Designing a minibinder for an Agaricomycetes exonuclease domain-containing protein

The surface this binder covers is a stretch of beta sheet and its neighbouring loops, hydrophobic on one side and acidic on the other. It belongs to our target, an exonuclease domain-containing protein from Agaricomycetes, and the sequence here may be just one domain of it.

Target sequence: MEPRPLDWAAGPLVWVDCEMTGLDPRTDKILEIAVLITNGDLELVDGGISYIIRTDKEVLDKMGDWCQTTHGASGLTEACIESPYTKDFVQQQVLSYIKKWIPKERLGVLAGNSVHMDRMFLAQEMPDILEHLHYR

The starting design is a helical minibinder of 92 residues: MPEMSYGEILVDFGLKQLKEKLREVGEGGELTAQDKNIMKLLLKMVKFNIDDVPDPEVRREAQEVYERGMEYLRTADPDLHREVAERVDALV

In silico complex, binder last:
Amino acid sequence: MEPRPLDWAAGPLVWVDCEMTGLDPRTDKILEIAVLITNGDLELVDGGISYIIRTDKEVLDKMGDWCQTTHGASGLTEACIESPYTKDFVQQQVLSYIKKWIPKERLGVLAGNSVHMDRMFLAQEMPDILEHLHYR
Amino acid sequence: MPEMSYGEILVDFGLKQLKEKLREVGEGGELTAQDKNIMKLLLKMVKFNIDDVPDPEVRREAQEVYERGMEYLRTADPDLHREVAERVDALV
């Protein structure tokens, strides 16, 4: 069945969660991104998507102790080393997914649990995603 | 009854979606990378909005769901799956 895009009356929300190498969007990198899309009534369009981003061991080795412990224990560090997906590929896949459900520019509203922080990382590393989304 | 705040609505939504994801994965089921990532987003939705929940017992139990849920995602332990599922069921 073909997807039915959300219009402005549906109030589309793009829920994002990112894992990073640290807390400084100027120097730290996105390691993993998960996306869910809902309308304004919080009805999901599907099960969402996620990607782990290929990250060189040198970058991962420079993470602070908390990140190295946490991402090591979760398996994310090894998954980043092994991932076939570059950051640019992931940006294009996530953008394509968002456009599938929300093709109209500036319509989808970025949502999330740490929206301010995730927005800063996206602005630095995946700006095409933000360009498609509503300013607020 | 007073209407729920938006943060309360997000906690309720996150718990309900987490309940469905736990059911789909199943106790002892394979916990894929995508499952972990989507469930982590839902758990964080609960955690970051928990202070908007007025009932302190509900806040405490939702905090336990977050903590035990994150441990479940780290270990894939079926006993933790069962525990988290039971805690979520009690809240929604």

All structures and outcomes here are computed predictions, and none is a laboratory measurement.

At the start, the binder's first helix lies against the target's Trp15, Leu42 and Leu44. Its second helix crosses the sheet, meeting the target's Ala34 and Leu36 and the acidic Asp17, Glu19 and Glu32. Every edit is in the binder, and each mutant is built from and compared with the working design, meaning the best one so far.

Mutant 1. A33Q replaces an alanine on the second helix that has no lasting contact with the target. The mutant comes out far ahead in the prediction and becomes the working design. Gln33 rests against the target's Ile52, so the likely gain is reach: a longer side chain covers a hydrophobic surface that alanine leaves open.

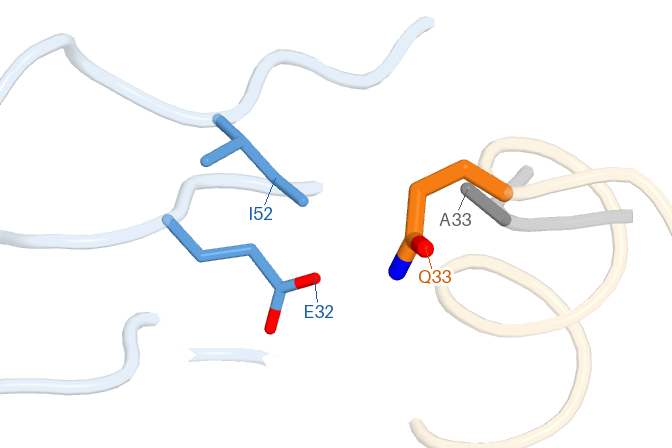
A33Q, with the old side chain in gray, the new one in orange, and the target's Glu32 and Ile52 in blue. Only one of the repeated predictions is pictured each time, with dashes for its possible hydrogen bonds; some don't hold up in repeat predictions, and the text doesn't count them.

Mutant 2. F13Y+L41I changes the binder's Phe13, which lies against the target's Leu42 and Leu44, and its Leu41, which sits on the target's Asp17, Ala34 and Leu36. The pair is predicted to be severely damaging and is dropped. The binder cannot be placed reliably on the target, so there are no new contacts to interpret, and neither edit can be singled out.

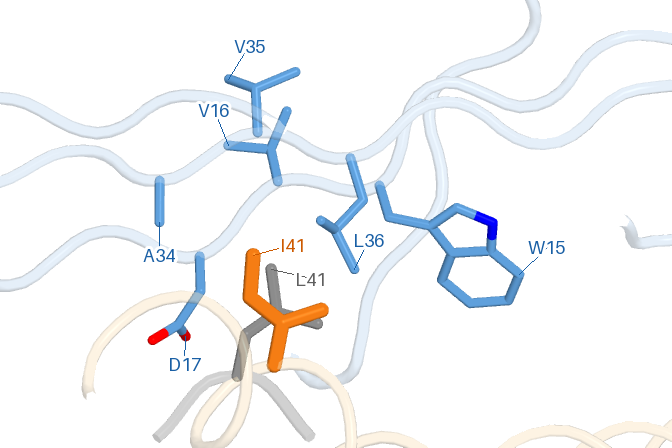
L41I beside the target's Trp15, Asp17, Ala34 and Leu36.

Mutant 3. L41H+R74E alters the same leucine along with Arg74, a third-helix residue that touches the target's Ala73. By the score, this mutant is far inferior. His41 keeps the leucine's neighbours and adds the target's Trp15 and Val16, while Glu74 only grazes the target's Ala73 and Ser74. Burying a polar ring on a largely hydrophobic patch may cost more than the added contacts return, though the charge reversal could also contribute.

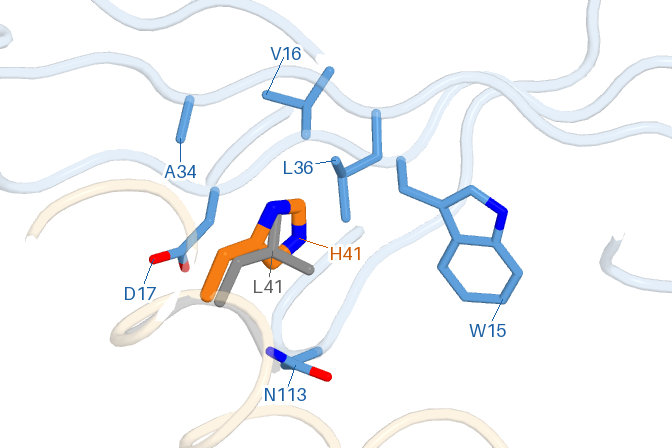
L41H among the target's Trp15, Val16, Asp17, Ala34 and Leu36.

Mutant 4. Q33P+N37R replaces the glutamine covering the target's Ile52 and an asparagine that hydrogen-bonds to the target's Glu32 and Ser50. It falls far behind in the prediction. Arg37 still touches both of those residues, keeps the hydrogen bond to Ser50 and reaches Ile52, but Pro33 makes no stable contact. Proline plausibly undoes the glutamine's benefit and strains the helix, although the arginine's share is unknown.

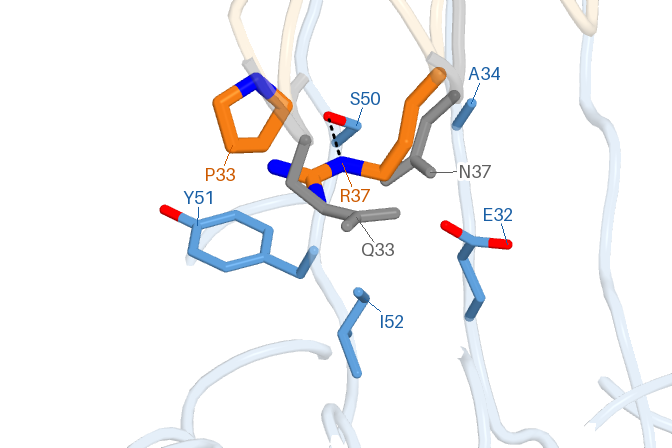
Q33P+N37R near the target's Glu32, Ser50 and Ile52.

Mutant 5. In Q17S+K47L, the outgoing glutamine touches the target's Leu44, while the lysine has no regular partner on the target. The result is inferior by the score. Ser17 hardly reaches Leu44, and Leu47 gains no contact. Either the shortened side chain or a hydrophobic residue left outside the interface could explain the loss.

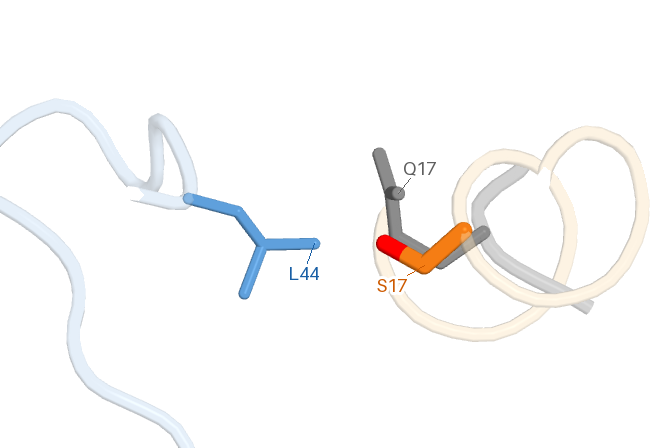
Q17S next to the target's Leu44.

Mutant 6. N37A+L41I removes the asparagine bonded to the target's Glu32 and Ser50 and reshapes the leucine over the target's Asp17, Ala34 and Leu36. The combination is predicted to be advantageous, and both edits join A33Q in the working design. Ala37 makes only light contact, while Ile41 keeps the leucine's neighbours and adds the target's Val35. Elsewhere, the binder's Phe13 gains the target's Thr38, and the binder's Leu42 gains the target's Leu36. The binder's Lys40 loses its salt bridge to the target's Glu32 and its close packing with Glu19. The helix may settle more snugly on the sheet, but the credit belongs to the pair. Since L41I also appears in mutant 2, that loss may reflect Tyr13, or a need for Ala37 alongside Ile41.

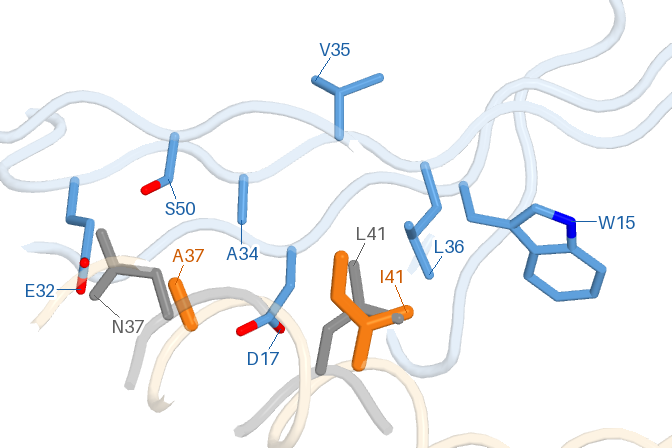
N37A+L41I over the target's Asp17, Glu32, Ala34, Val35, Leu36 and Ser50.

Mutant 7. K40Y swaps out a lysine that still forms a salt bridge with the target's Glu19. The prediction puts it far behind the working design. Tyr40 merely brushes the target's Asp17 and Ser74, and the contacts just gained by the binder's Phe13 and Leu42 disappear. This acidic edge probably suits a flexible, positive side chain better than a bulky, neutral ring.

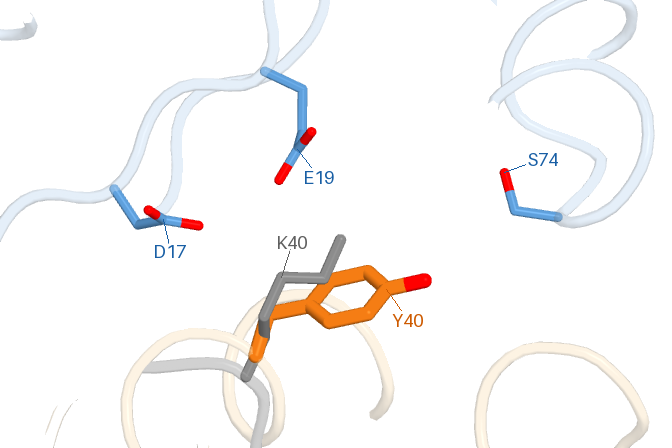
K40Y with the target's Asp17, Glu19 and Ser74.

Mutant 8. I38V+F48R edits an isoleucine lying on the target's Leu36 and Gly48 and a phenylalanine resting against the target's Asn113. Together they are predicted to be damaging. Arg48 stays on Asn113 and hydrogen-bonds to its backbone, but Val38 loses Gly48, and the binder's Phe13 and Leu42 again give up their added contacts. Thinner packing over the sheet is a plausible cause, though the arginine may share the blame.

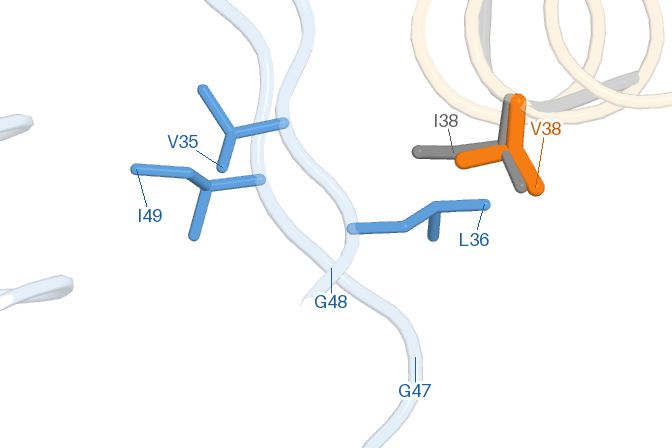
I38V beside the target's Leu36, Gly47 and Gly48.

Mutant 9. F48S changes only the phenylalanine beside the target's Asn113. It is predicted to be tolerated, with no clear gain, so the working design keeps Phe48. Ser48 scarcely meets Asn113, and the binder's Leu42 slips off the target's Leu36. The aromatic ring appears to be dispensable here.

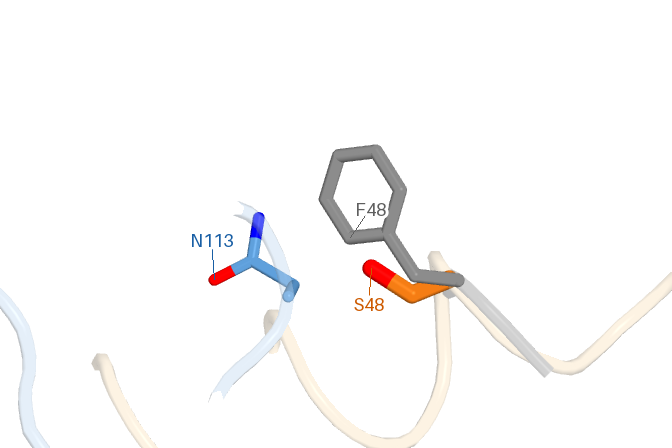
F48S next to the target's Asn113.

Mutant 10. K44G+F48W enlarges that same ring and removes a lysine that touches the target's Asn113 and forms a salt bridge with the target's Asp17. The mutant comes out about level and is not carried forward. Gly44 has only a faint contact with Asn113, Trp48 leans on that residue, and the binder's Ile41 picks up the target's Trp15. Added packing may offset the missing salt bridge, or that bridge may be worth little.

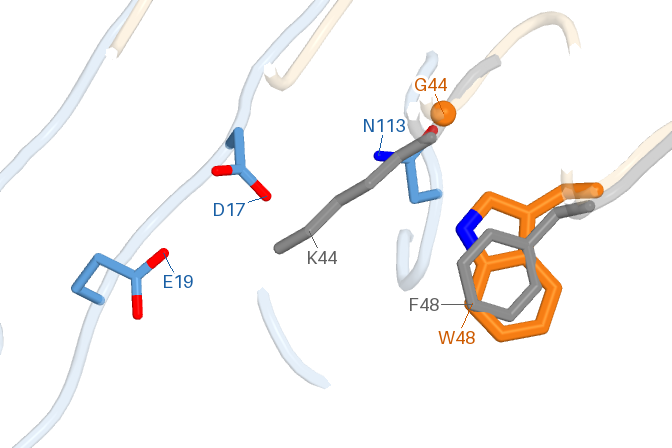
K44G+F48W with the target's Asp17, Glu19 and Asn113.

Mutant 11. K44I+F48I puts isoleucine in place of both the lysine paired with the target's Asp17 and the phenylalanine on the target's Asn113. This version comes out behind in the prediction. Both isoleucines touch Asn113, and the binder's Lys40 takes over the salt bridge to Asp17. Side chains that branch close to the backbone may fit this part of the helix poorly, though either edit could be responsible.

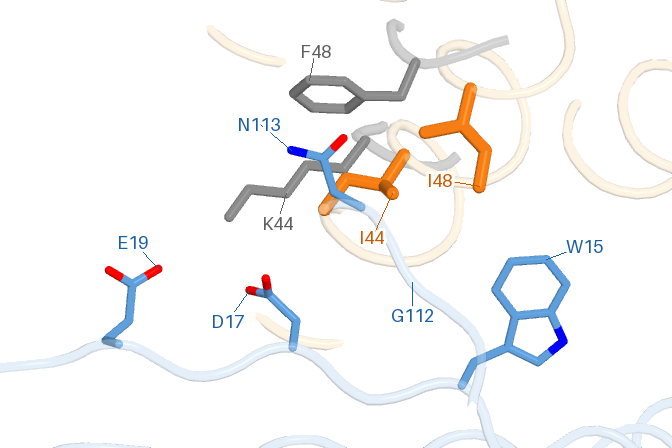
K44I+F48I near the target's Trp15, Asp17, Glu19 and Asn113.

Mutant 12. K44V changes just the lysine that meets the target's Asp17 and Asn113. By the score, it is inferior to the working design. Val44 retains only Asn113, and the binder's Lys40 again pairs with Asp17. Because glycine is tolerated here alongside Trp48, lost charge may not be the whole explanation. A branched hydrophobic residue next to polar target groups may carry a cost of its own.

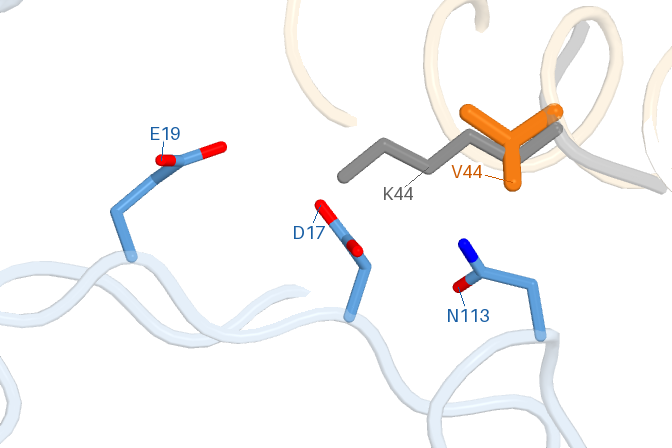
K44V beside the target's Asp17, Glu19 and Asn113.

Mutant 13. F13L+L42P replaces the binder's Phe13, which covers the target's Thr38, Leu42 and Leu44, and the binder's own Leu42, which touches the target's Leu36. The predicted damage is large. Leu13 contacts the target's Trp15 and Leu42 but leaves Thr38 and Leu44, and Pro42 only skims Leu36. The binder's Ile38 gains the target's Ile49. Proline lacks the backbone hydrogen that a helix normally uses for bonding, so it is a natural suspect, but losing the ring may matter too.

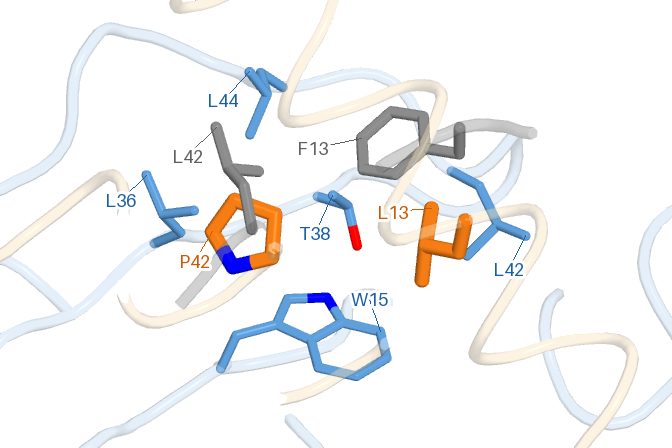
F13L+L42P with the target's Trp15, Leu36, Thr38, Leu42 and Leu44.

Mutant 14. I38R puts arginine where isoleucine lies on the target's Leu36 and Gly48. The mutant is far inferior by the score. Arg38 keeps Leu36 and trades Gly48 for the target's Gly47. The binder's Lys40 regains its salt bridge with the target's Glu32, while its Phe13 loses the target's Thr38. A long, charged side chain probably fits badly on this uncharged patch, where a compact hydrophobic one can lie close.

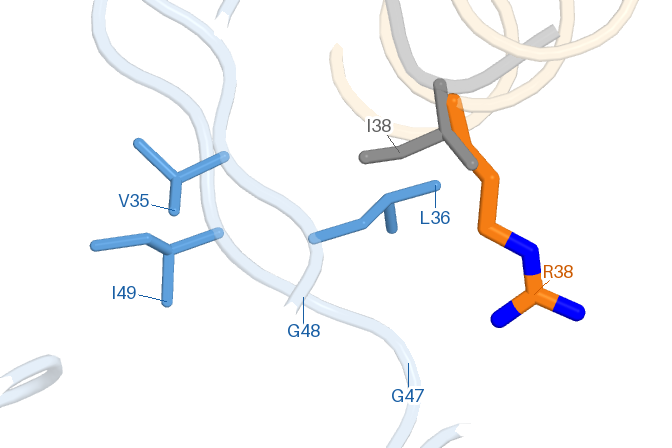
I38R over the target's Leu36, Gly47 and Gly48.

Mutant 15. L10K+R74Q changes a leucine that contacts the target's Trp15 and Leu42, plus an arginine that now only grazes the target's Ala73. It lands behind in the prediction. Gln74 hydrogen-bonds to the backbone of Ala73, but Lys10 keeps only Trp15, and the binder's Leu42 loses the target's Leu36. A charge on the hydrophobic patch seems the likelier problem, although the edits are not tested separately.

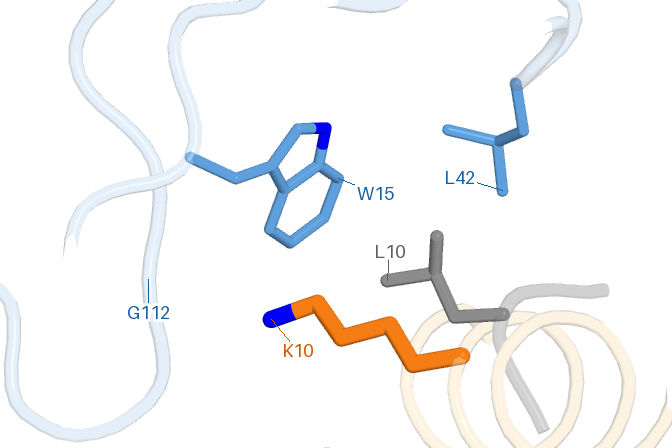
L10K near the target's Trp15, Leu42 and Gly112.

Mutant 16. K40M+I41V exchanges the lysine paired with the target's Glu19 and the isoleucine spanning the target's Asp17, Ala34, Val35 and Leu36. These edits are predicted to be damaging. Met40 makes only glancing contact with Asp17 and Glu19, and Val41 holds on to Leu36 alone. The binder's Phe13 and Leu42 also lose the target's Thr38 and Leu36, respectively. Both the missing charge and the reduced coverage of the sheet could contribute.

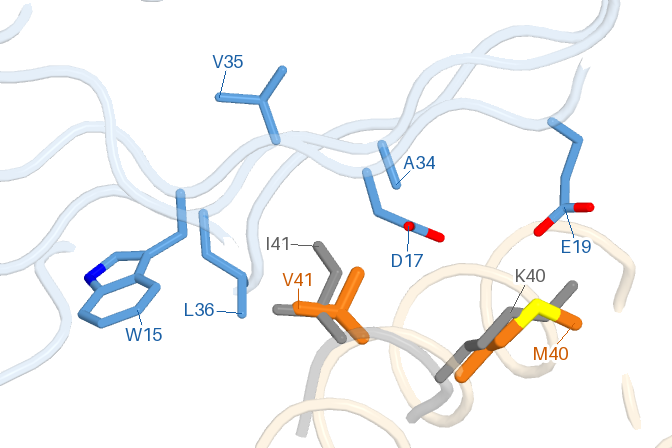
K40M+I41V with the target's Asp17, Glu19, Ala34, Val35 and Leu36.

Mutant 17. F48L substitutes leucine for the phenylalanine on the target's Asn113. The mutant is inferior by the score and is set aside. Leu48 still lies against Asn113, so the contacts do not explain why leucine loses ground where serine is tolerated.

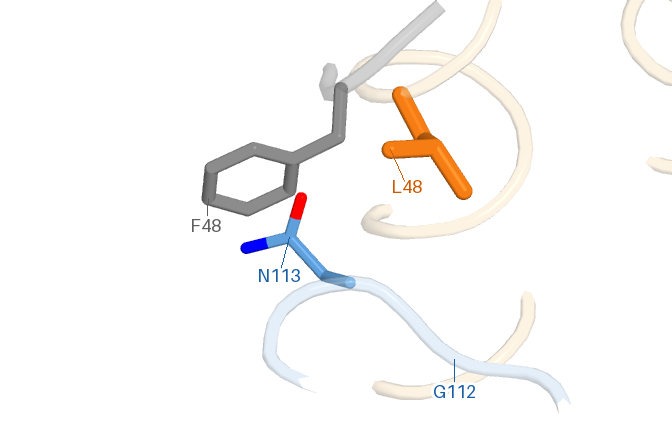
F48L beside the target's Gly112 and Asn113.

The best design overall is mutant 6, which carries A33Q+N37A+L41I relative to the start. It comes out far ahead of the starting design, and its interface is predicted with confidence.

Final sequence: MPEMSYGEILVDFGLKQLKEKLREVGEGGELTQQDKAIMKILLKMVKFNIDDVPDPEVRREAQEVYERGMEYLRTADPDLHREVAERVDALV

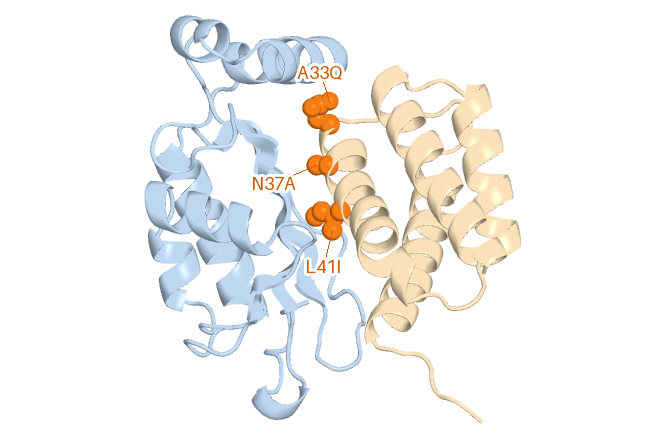
The whole final complex, with the target in pale blue, the binder in pale orange, and the side chains that differ from the start as orange spheres.

Against this target, the predictions favor close hydrophobic packing between the binder's second helix and the sheet. The binder's Ile38, Ile41 and Leu42 gather around the target's Leu36, with Ile41 favored in combination with a small Ala37. The clearest single gain is Gln33, which is long enough to reach the target's Ile52. On the first helix, the binder's Leu10 and Phe13 cover the patch around the target's Trp15, Leu42 and Leu44. They appear best kept as they are, though that evidence comes from paired edits. The binder's Gln34 and Met45 also contact the target but are untested.

At the acidic edge, the predictions favor a lysine at binder position 40, paired with the target's Glu19. Positions 44 and 48 allow some change, since Ser48 and the Gly44 and Trp48 pair are tolerated, but nothing tried improves on lysine and phenylalanine. Edits made alone argue against Arg38, Tyr40, Val44 and Leu48 in the binder. Paired edits also suggest avoiding proline in the second helix, polar or charged groups on the hydrophobic patch, and smaller side chains at positions 38 and 41.